# Design review: a nanobody against a YCII-related protein

The surface this nanobody covers is a stretch of helices, together with neighbouring strand and loop residues, on a YCII-related domain-containing protein from Harpellales. The sequence used may be a single domain of that protein.

Target: MGEKTKKMFIAFIRDYTDSECLSRRMASLKPHLADVKKLMKSKVFHSGSVMLNDEGKLCGSIIYLNADSEQEVREIIEKDMFYKNNVWDKDSIIIQKVAIPRL

Starting nanobody (VHH): QVQLVESGGGLVQAGGSLRLSCTASGRTSGLLLVAWFRQAPGKEREFLATVLWSGGSTYYMDSVKGRFTISRDKGKNTVYLQMDSLKPEDTAVYYCTAFDLADILALYWGQGTQVTVSS

Computed backbone of the complex, before any changes:
Amino acid sequence: MGEKTKKMFIAFIRDYTDSECLSRRMASLKPHLADVKKLMKSKVFHSGSVMLNDEGKLCGSIIYLNADSEQEVREIIEKDMFYKNNVWDKDSIIIQKVAIPRL
Amino acid sequence: QVQLVESGGGLVQAGGSLRLSCTASGRTSGLLLVAWFRQAPGKEREFLATVLWSGGSTYYMDSVKGRFTISRDKGKNTVYLQMDSLKPEDTAVYYCTAFDLADILALYWGQGTQVTVSS
């Protein structure tokens, strides 16, 4: 039987707002997606969304993660190339434990 | 899903111009942006420019600002890369890619089109 239940966290992260940020996001996209695919295989990555402004510009990320703690989630975020290459605004990161209601 | 076909590459002398095209077919209703990358022999693919599909705003890497212009024609499902003042270091295979809501975890790539700039 399944004995271990990881906790669920949302990470809500805005991109930096300077005019070159989208270019940094595009330049970092391949390694970012490779890391997300690894997290999917290990069942750490549950789901995610790209944030859009009213013009359709990508301006952030919303990520649901299965993890043991908020600290584990923060470490995952800080290893991501979007964090390392200043796509994700480091001061915008909100991590919250959540439960997803069944609809 | 989305299929992409690049065209317009060729041989050109330094200082010359080329216009590349990327035509998208299949389902394009969730398309967020189209971007151009290039890959020189022995190098990693590098991002060059992107256009937002909905609003048409454009973004460029510094290495190509002022020389390359990206645009889109939604009616033809086509994105263009106008390349002016070409240099031998622009020699590469040029790829377009699409970022789409239906598959945000994957990039769709075209087959690429060769651009060769002679000195």
């Amino acid at each position: 039987m399944g004995e271990k239940t990881k906790k669920m966290f949302i990470a809500f992260i805005r991109d930096y707002t300077d005019s070159e940020c989208l270019s940094r996001r595009m330049a970092s996209l391949k390694p970012h997606l490779a890391d997300v695919k690894k997290l999917m295989k290990s069942k750490v990555f549950h789901s995610g969304s790209v944030m859009l402004n009213d013009e359709g510009k990508l301006c952030g990320s919303i990520i649901y993660l299965n993890a043991d703690s908020e600290q584990e989630v923060r470490e995952i975020i800080e290893k991501d190339m979007f964090y390392k290459n200043n796509v994700w605004d480091k001061d915008s990161i909100i991590i919250q434990k959540v439960a997803i209601p069944r609809l | 899903q989305v299929q992409l076909v690049e065209s317009g590459g060729g041989l050109v002398q330094a200082g010359g111009s080329l216009r590349l095209s990327c035509t998208a077919s299949g389902r394009t209703s969730g398309l967020l942006l189209v971007a151009w990358f290039r890959q020189a022999p022995g190098k990693e693919r590098e991002f060059l420019a992107t256009v937002l599909w909905s609003g048409g705003s454009t973004y460029y890497m510094d290495s190509v600002k002022g020389r390359f212009t990206i645009s889109r024609d939604k009616g033809k499902n086509t994105v263009y890369l106008q390349m002016d003042s070409l240099k031998p270091e622009d020699t590469a295979v040029y790829y377009c890619t699409a970022f789409d809501l239906a598959d945000i975890l994957a990039l769709y790539w075209g087959q690429g089109t060769q651009v060769t700039v002679s000195s």

Numbering runs sequentially along each chain and follows no antibody scheme. All structures and outcomes here are computed, not measured. Each step is compared with the parent sequence, meaning the best design up to that point.

## The leucines of CDR1 and CDR2

Step 1. Against the parent sequence, L32E is predicted to leave the nanobody a far poorer binder. In CDR1, Leu32 rests on the target's Leu52 and Leu58, whereas the glutamate variant finds no reliable binding position. Pressing a carboxylate against leucines probably costs it water without supplying a polar partner.

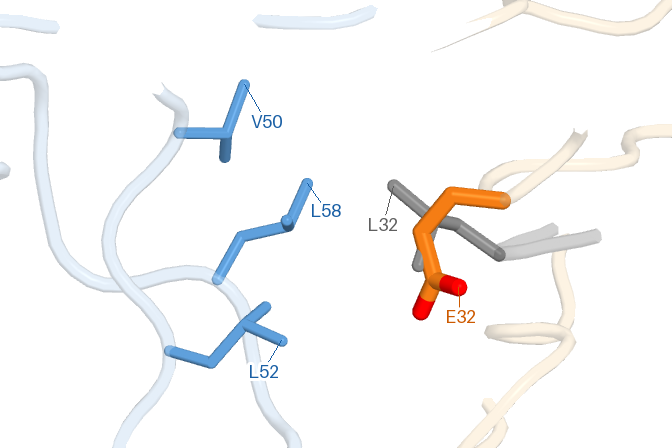
L32E beside target Val50, Leu52 and Leu58, with the old side chain gray, the new one orange and target residues blue. Here and below, any dashes link polar atoms that lie close in one sampled model; a bond that most other predictions lack is treated as absent in the text.

Step 2. Swapping in L52E is expected to give a weaker binder. The nanobody's Leu52, in CDR2, lies against target Lys57. Glutamate might seem a natural partner for lysine, but the complex can no longer be placed with confidence. The leucine may instead be using the lysine's hydrocarbon stem.

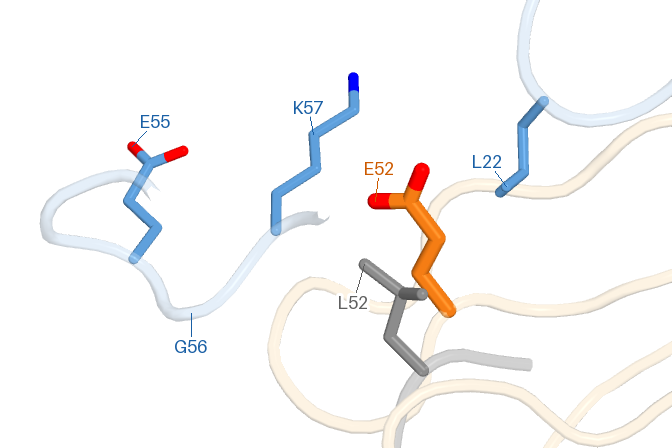
L52E with target Leu22, Glu55, Gly56 and Lys57.

Step 3. Taken together, L33E, Y59Q and L107W appear to strongly disfavor predicted binding. In the parent sequence, CDR1 Leu33 touches target Met26, CDR2 Tyr59 touches Leu22 and Lys57, and CDR3 Leu107 touches the target's Leu29 and Leu33. No dependable complex emerges. Added charge, a lost ring and extra bulk could each contribute, and this step cannot separate them.

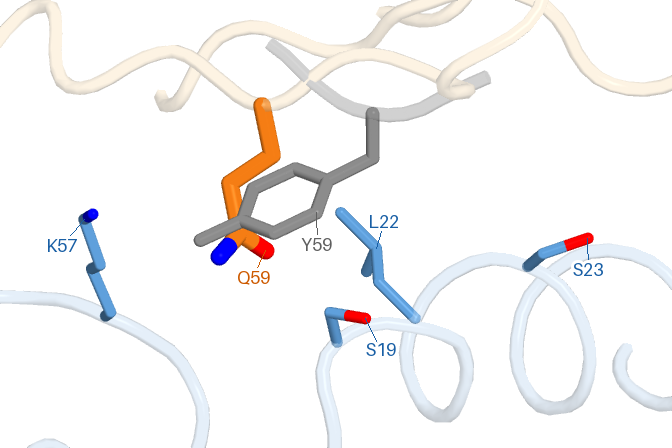
Y59Q with target Ser19, Leu22, Ser23 and Lys57.

Step 4. L33A produces much looser modelled binding than the parent sequence. The binder's Leu33 covers target Met26, and with alanine there the binding position becomes uncertain. Since no charge is introduced, the likely cause is lost hydrophobic volume.

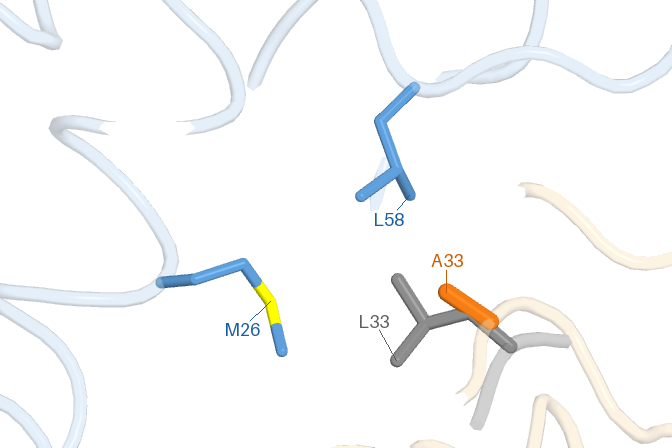
L33A with target Met26 and Leu58.

Step 5. Relative to the parent sequence, L52Q is predicted to bind worse. Neutral glutamine, like glutamate, trades the leucine's contact with target Lys57 for a poorly defined complex. Charge alone therefore seems insufficient to explain step 2, and a nonpolar side chain looks preferable. The starting design remains the parent sequence.

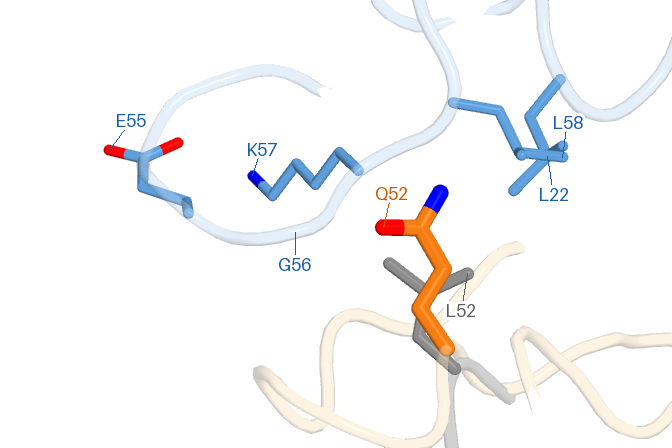
L52Q with target Leu22, Glu55, Gly56, Lys57 and Leu58.

## CDR3 and CDR1 across the helices and strands

Step 6. With F99L in place, the target is predicted to be engaged better than by the parent sequence. Phe99 in CDR3 touches target Leu29 and Leu58, while the smaller leucine touches Met26 and Leu29. Binder Ile104 gains target Val50, although Leu105 leaves target Val36 and Leu107 leaves target Leu33. Removing the ring may let the loop settle differently. F99L is carried forward.

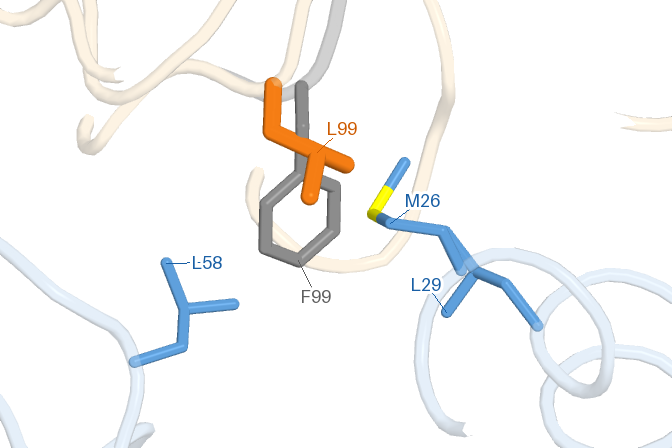
F99L with target Met26, Leu29 and Leu58.

Step 7. L32Y is predicted to make the nanobody a better binder. Leu32, now touching only target Leu52, gives way to a tyrosine that lies against target Lys57 and Leu58 and hydrogen-bonds to the Leu58 backbone. A broad ring with a polar tip plausibly suits this loop, where hydrocarbon adjoins exposed backbone.

Elsewhere, the binder's Phe37, Leu101 and Leu107 pick up target Met26, Leu52 and Leu33, respectively. Binder Tyr59 leaves target Lys57, and hydrogen bonds disappear between binder Ser57 and target Glu55 and between the binder's Tyr60 backbone and target Ser23. L32Y joins the parent sequence.

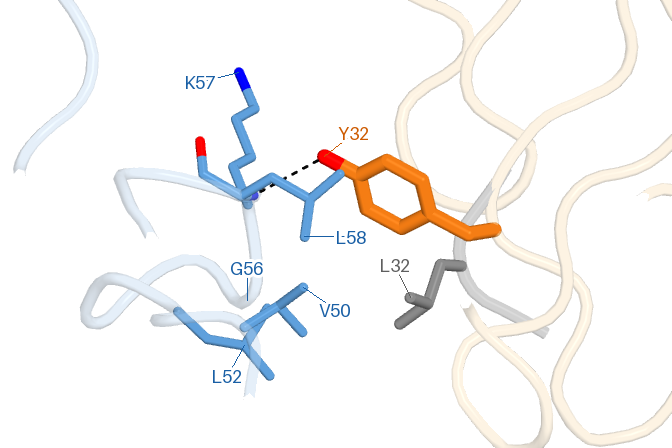
L32Y with target Val50, Leu52, Gly56, Lys57 and Leu58.

Step 8. Swapping in S54K, L105F and A106R is expected to give a stronger binder. Leu105 in CDR3 reaches only target Met40, whereas phenylalanine spans Val36, Met40 and Phe45, and the Tyr60 bond to target Ser23 returns. Neither position 54 in CDR2 nor 106 in CDR3 holds a lasting contact before or after. Fuller coverage of a hydrophobic patch is an attractive explanation, but no substitution is isolated. All three are kept.

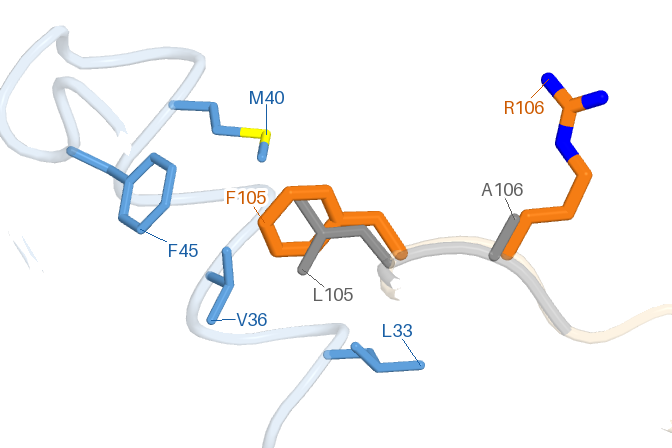
L105F and A106R with target Leu33, Val36, Met40 and Phe45.

## Around target Met26, Lys57 and Met40

Step 9. Taken on its own, L33F appears to sharply disfavor predicted binding. The binder's Leu33 now sits on target Leu22 and Met26, and phenylalanine shifts to Met26 and Leu29. Binder Leu101 loses target Leu58, and the Tyr60 hydrogen bond goes. Together with alanine, this suggests a site that selects for size and shape as well as hydrophobicity.

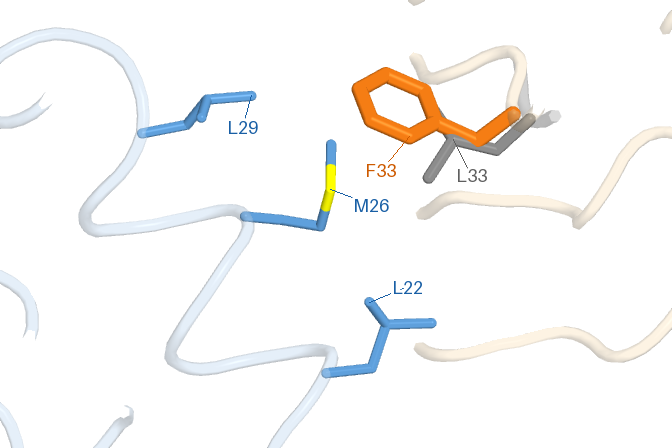
L33F with target Leu22, Met26 and Leu29.

Step 10. L52R, L101A and F105R together produce far looser computed binding. They replace the binder's contacts with target Lys57, with Leu52 and Leu58, and with the Val36, Met40 and Phe45 patch, respectively, and no credible complex remains. Arginine beside lysine, a shortened CDR3 side chain and charge on a greasy patch are all possible causes.

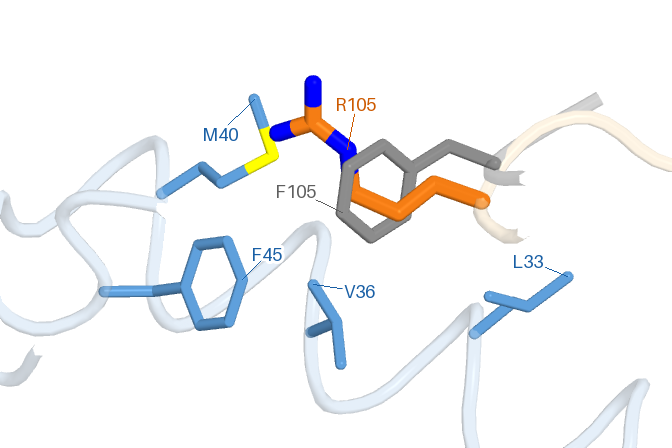
F105R with target Leu33, Val36, Met40 and Phe45.

Step 11. Relative to the parent sequence, Y32K is predicted to bind far worse. The tyrosine's packing and backbone hydrogen bond vanish, and lysine finds no stable partner. Binder Tyr59 regains target Lys57, but Phe37 loses target Met26 and Phe105 loses target Met40. With both glutamate and lysine faring badly, position 32 seems to need an uncharged packing surface.

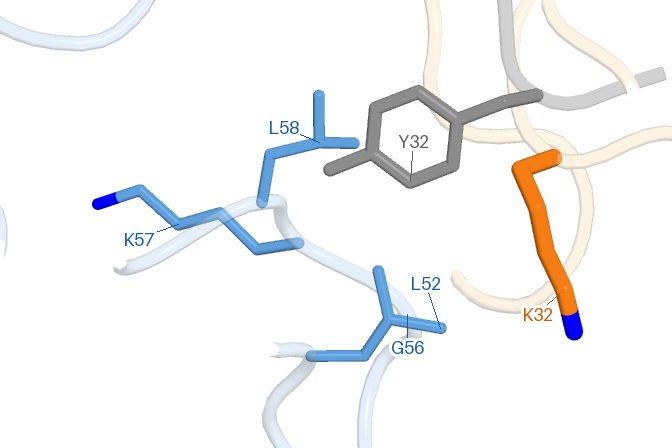
Y32K with target Leu52, Gly56, Lys57 and Leu58.

Step 12. With L33M, S57Y and F105I in place, modelled engagement is much worse than for the parent sequence. Met33 only grazes target Met26 and Leu58, and Ile105 retains just target Met40. In CDR2, Tyr57 leans on target Lys57, which serine merely brushed.

Binder Tyr32 gives up target Lys57 and its Leu58 hydrogen bond for target Leu52 and the Gly56 backbone. Binder Tyr59 bonds to the target's Ser19 backbone, while Phe47 loses target Ala27. Thinner packing or a displaced Tyr32 could be responsible, but no single substitution can be blamed.

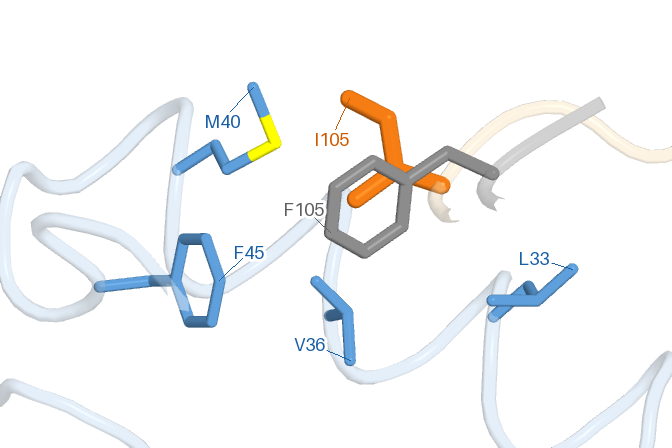
F105I with target Leu33, Val36, Met40 and Phe45.

## Neighbouring positions in the three loops

Step 13. Against the parent sequence, T58A is predicted to leave binding essentially unchanged. Neither threonine nor alanine at this CDR2 position keeps contact with the target, which probably explains the indifference. Thr58 stays.

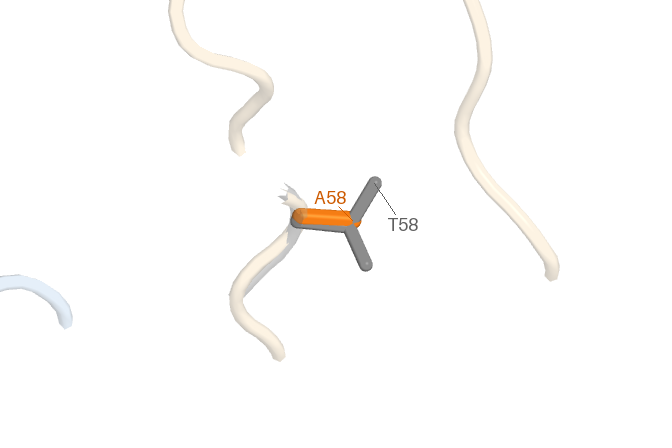
T58A, with no target residue near enough to be drawn.

Step 14. Swapping in L101Q is expected to give a much weaker binder. Leu101 in CDR3 covers the target's Leu52 and Leu58, but glutamine only skims Leu52. The Tyr60 hydrogen bond and the contact between Phe105 and target Met40 also disappear. An amide is presumably a poor match for these leucines.

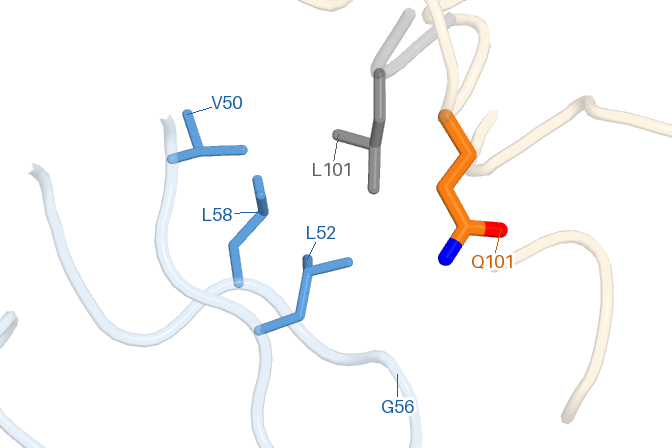
L101Q with target Val50, Leu52, Gly56 and Leu58.

Step 15. Taken alone, A35I appears to heavily disfavor predicted binding. Ala35 in CDR1 is only just in reach of target Met26, and isoleucine makes full contact. However, binder Phe37 loses Met26 and the Tyr60 bond breaks, while Tyr32 leaves target Lys57 and gains a bond to the Gly56 backbone. The branched side chain probably crowds an already occupied space.

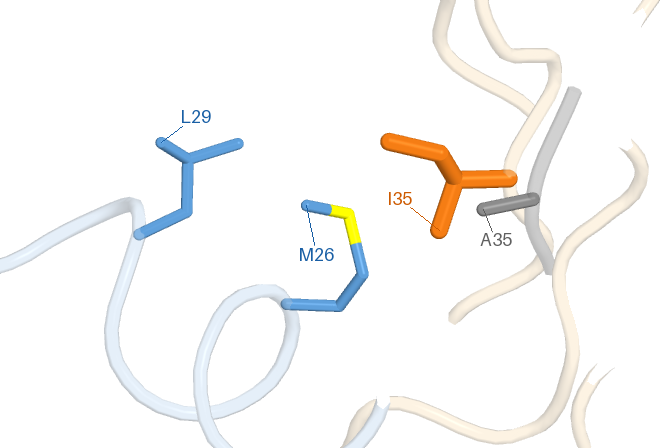
A35I with target Met26 and Leu29.

Step 16. T50V produces looser predicted binding than the parent sequence. Valine firms up the faint contact that CDR2 Thr50 has with target Leu22 and Met26, while the Tyr60 bond is lost. That bond also disappears in the favorable step 7, so the contacts do not fully explain this result.

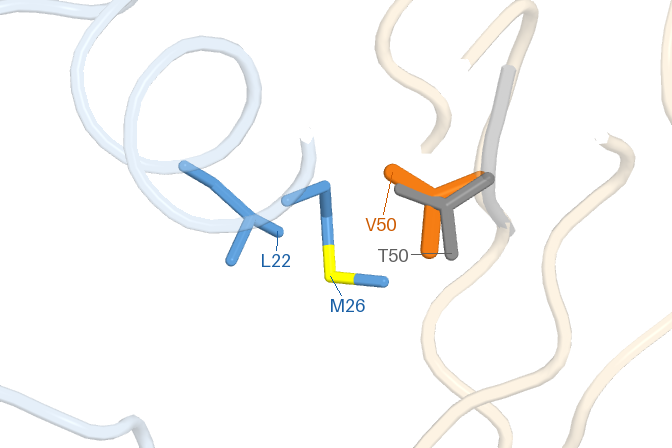
T50V with target Leu22 and Met26.

## The assembled interface

The best design comes from step 8 and carries L32Y, S54K, F99L, L105F and A106R. It is predicted to bind far better than the start, with a confidently modelled interface.

Final nanobody: QVQLVESGGGLVQAGGSLRLSCTASGRTSGLYLVAWFRQAPGKEREFLATVLWKGGSTYYMDSVKGRFTISRDKGKNTVYLQMDSLKPEDTAVYYCTALDLADIFRLYWGQGTQVTVSS

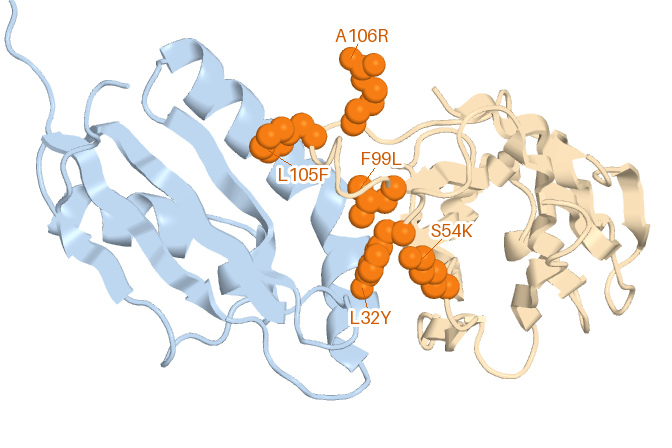
The final complex, with the target pale blue, the binder pale orange and side chains that differ from the start as orange spheres.

The predictions favor closely fitted hydrophobic packing. Around target Leu22 and Met26, they favor leucine at binder position 33, with Ala35 and Thr50 left as they are. Along the target's Leu52, Lys57 and Leu58, they favor tyrosine at binder position 32, able to bond to backbone, and leucines at 52 and 101. In CDR3, leucine is preferred to phenylalanine at 99. Phe105 appears to suit target Val36, Met40 and Phe45, though it is only tested alongside other substitutions.

The framework also contributes in the model, although no step alters it. Binder Phe37, Phe47 and Met61 cover the target helix around Ser23, Met26 and Ala27, while binder Glu44 and Lys65 form salt bridges with target Lys30 and Glu20.

The predictions argue against charge at binder position 32, polar replacements at 52 and 101, alanine or phenylalanine at 33, and extra bulk at 35. Near target Met26, an added hydrophobic contact is not enough to improve predicted binding.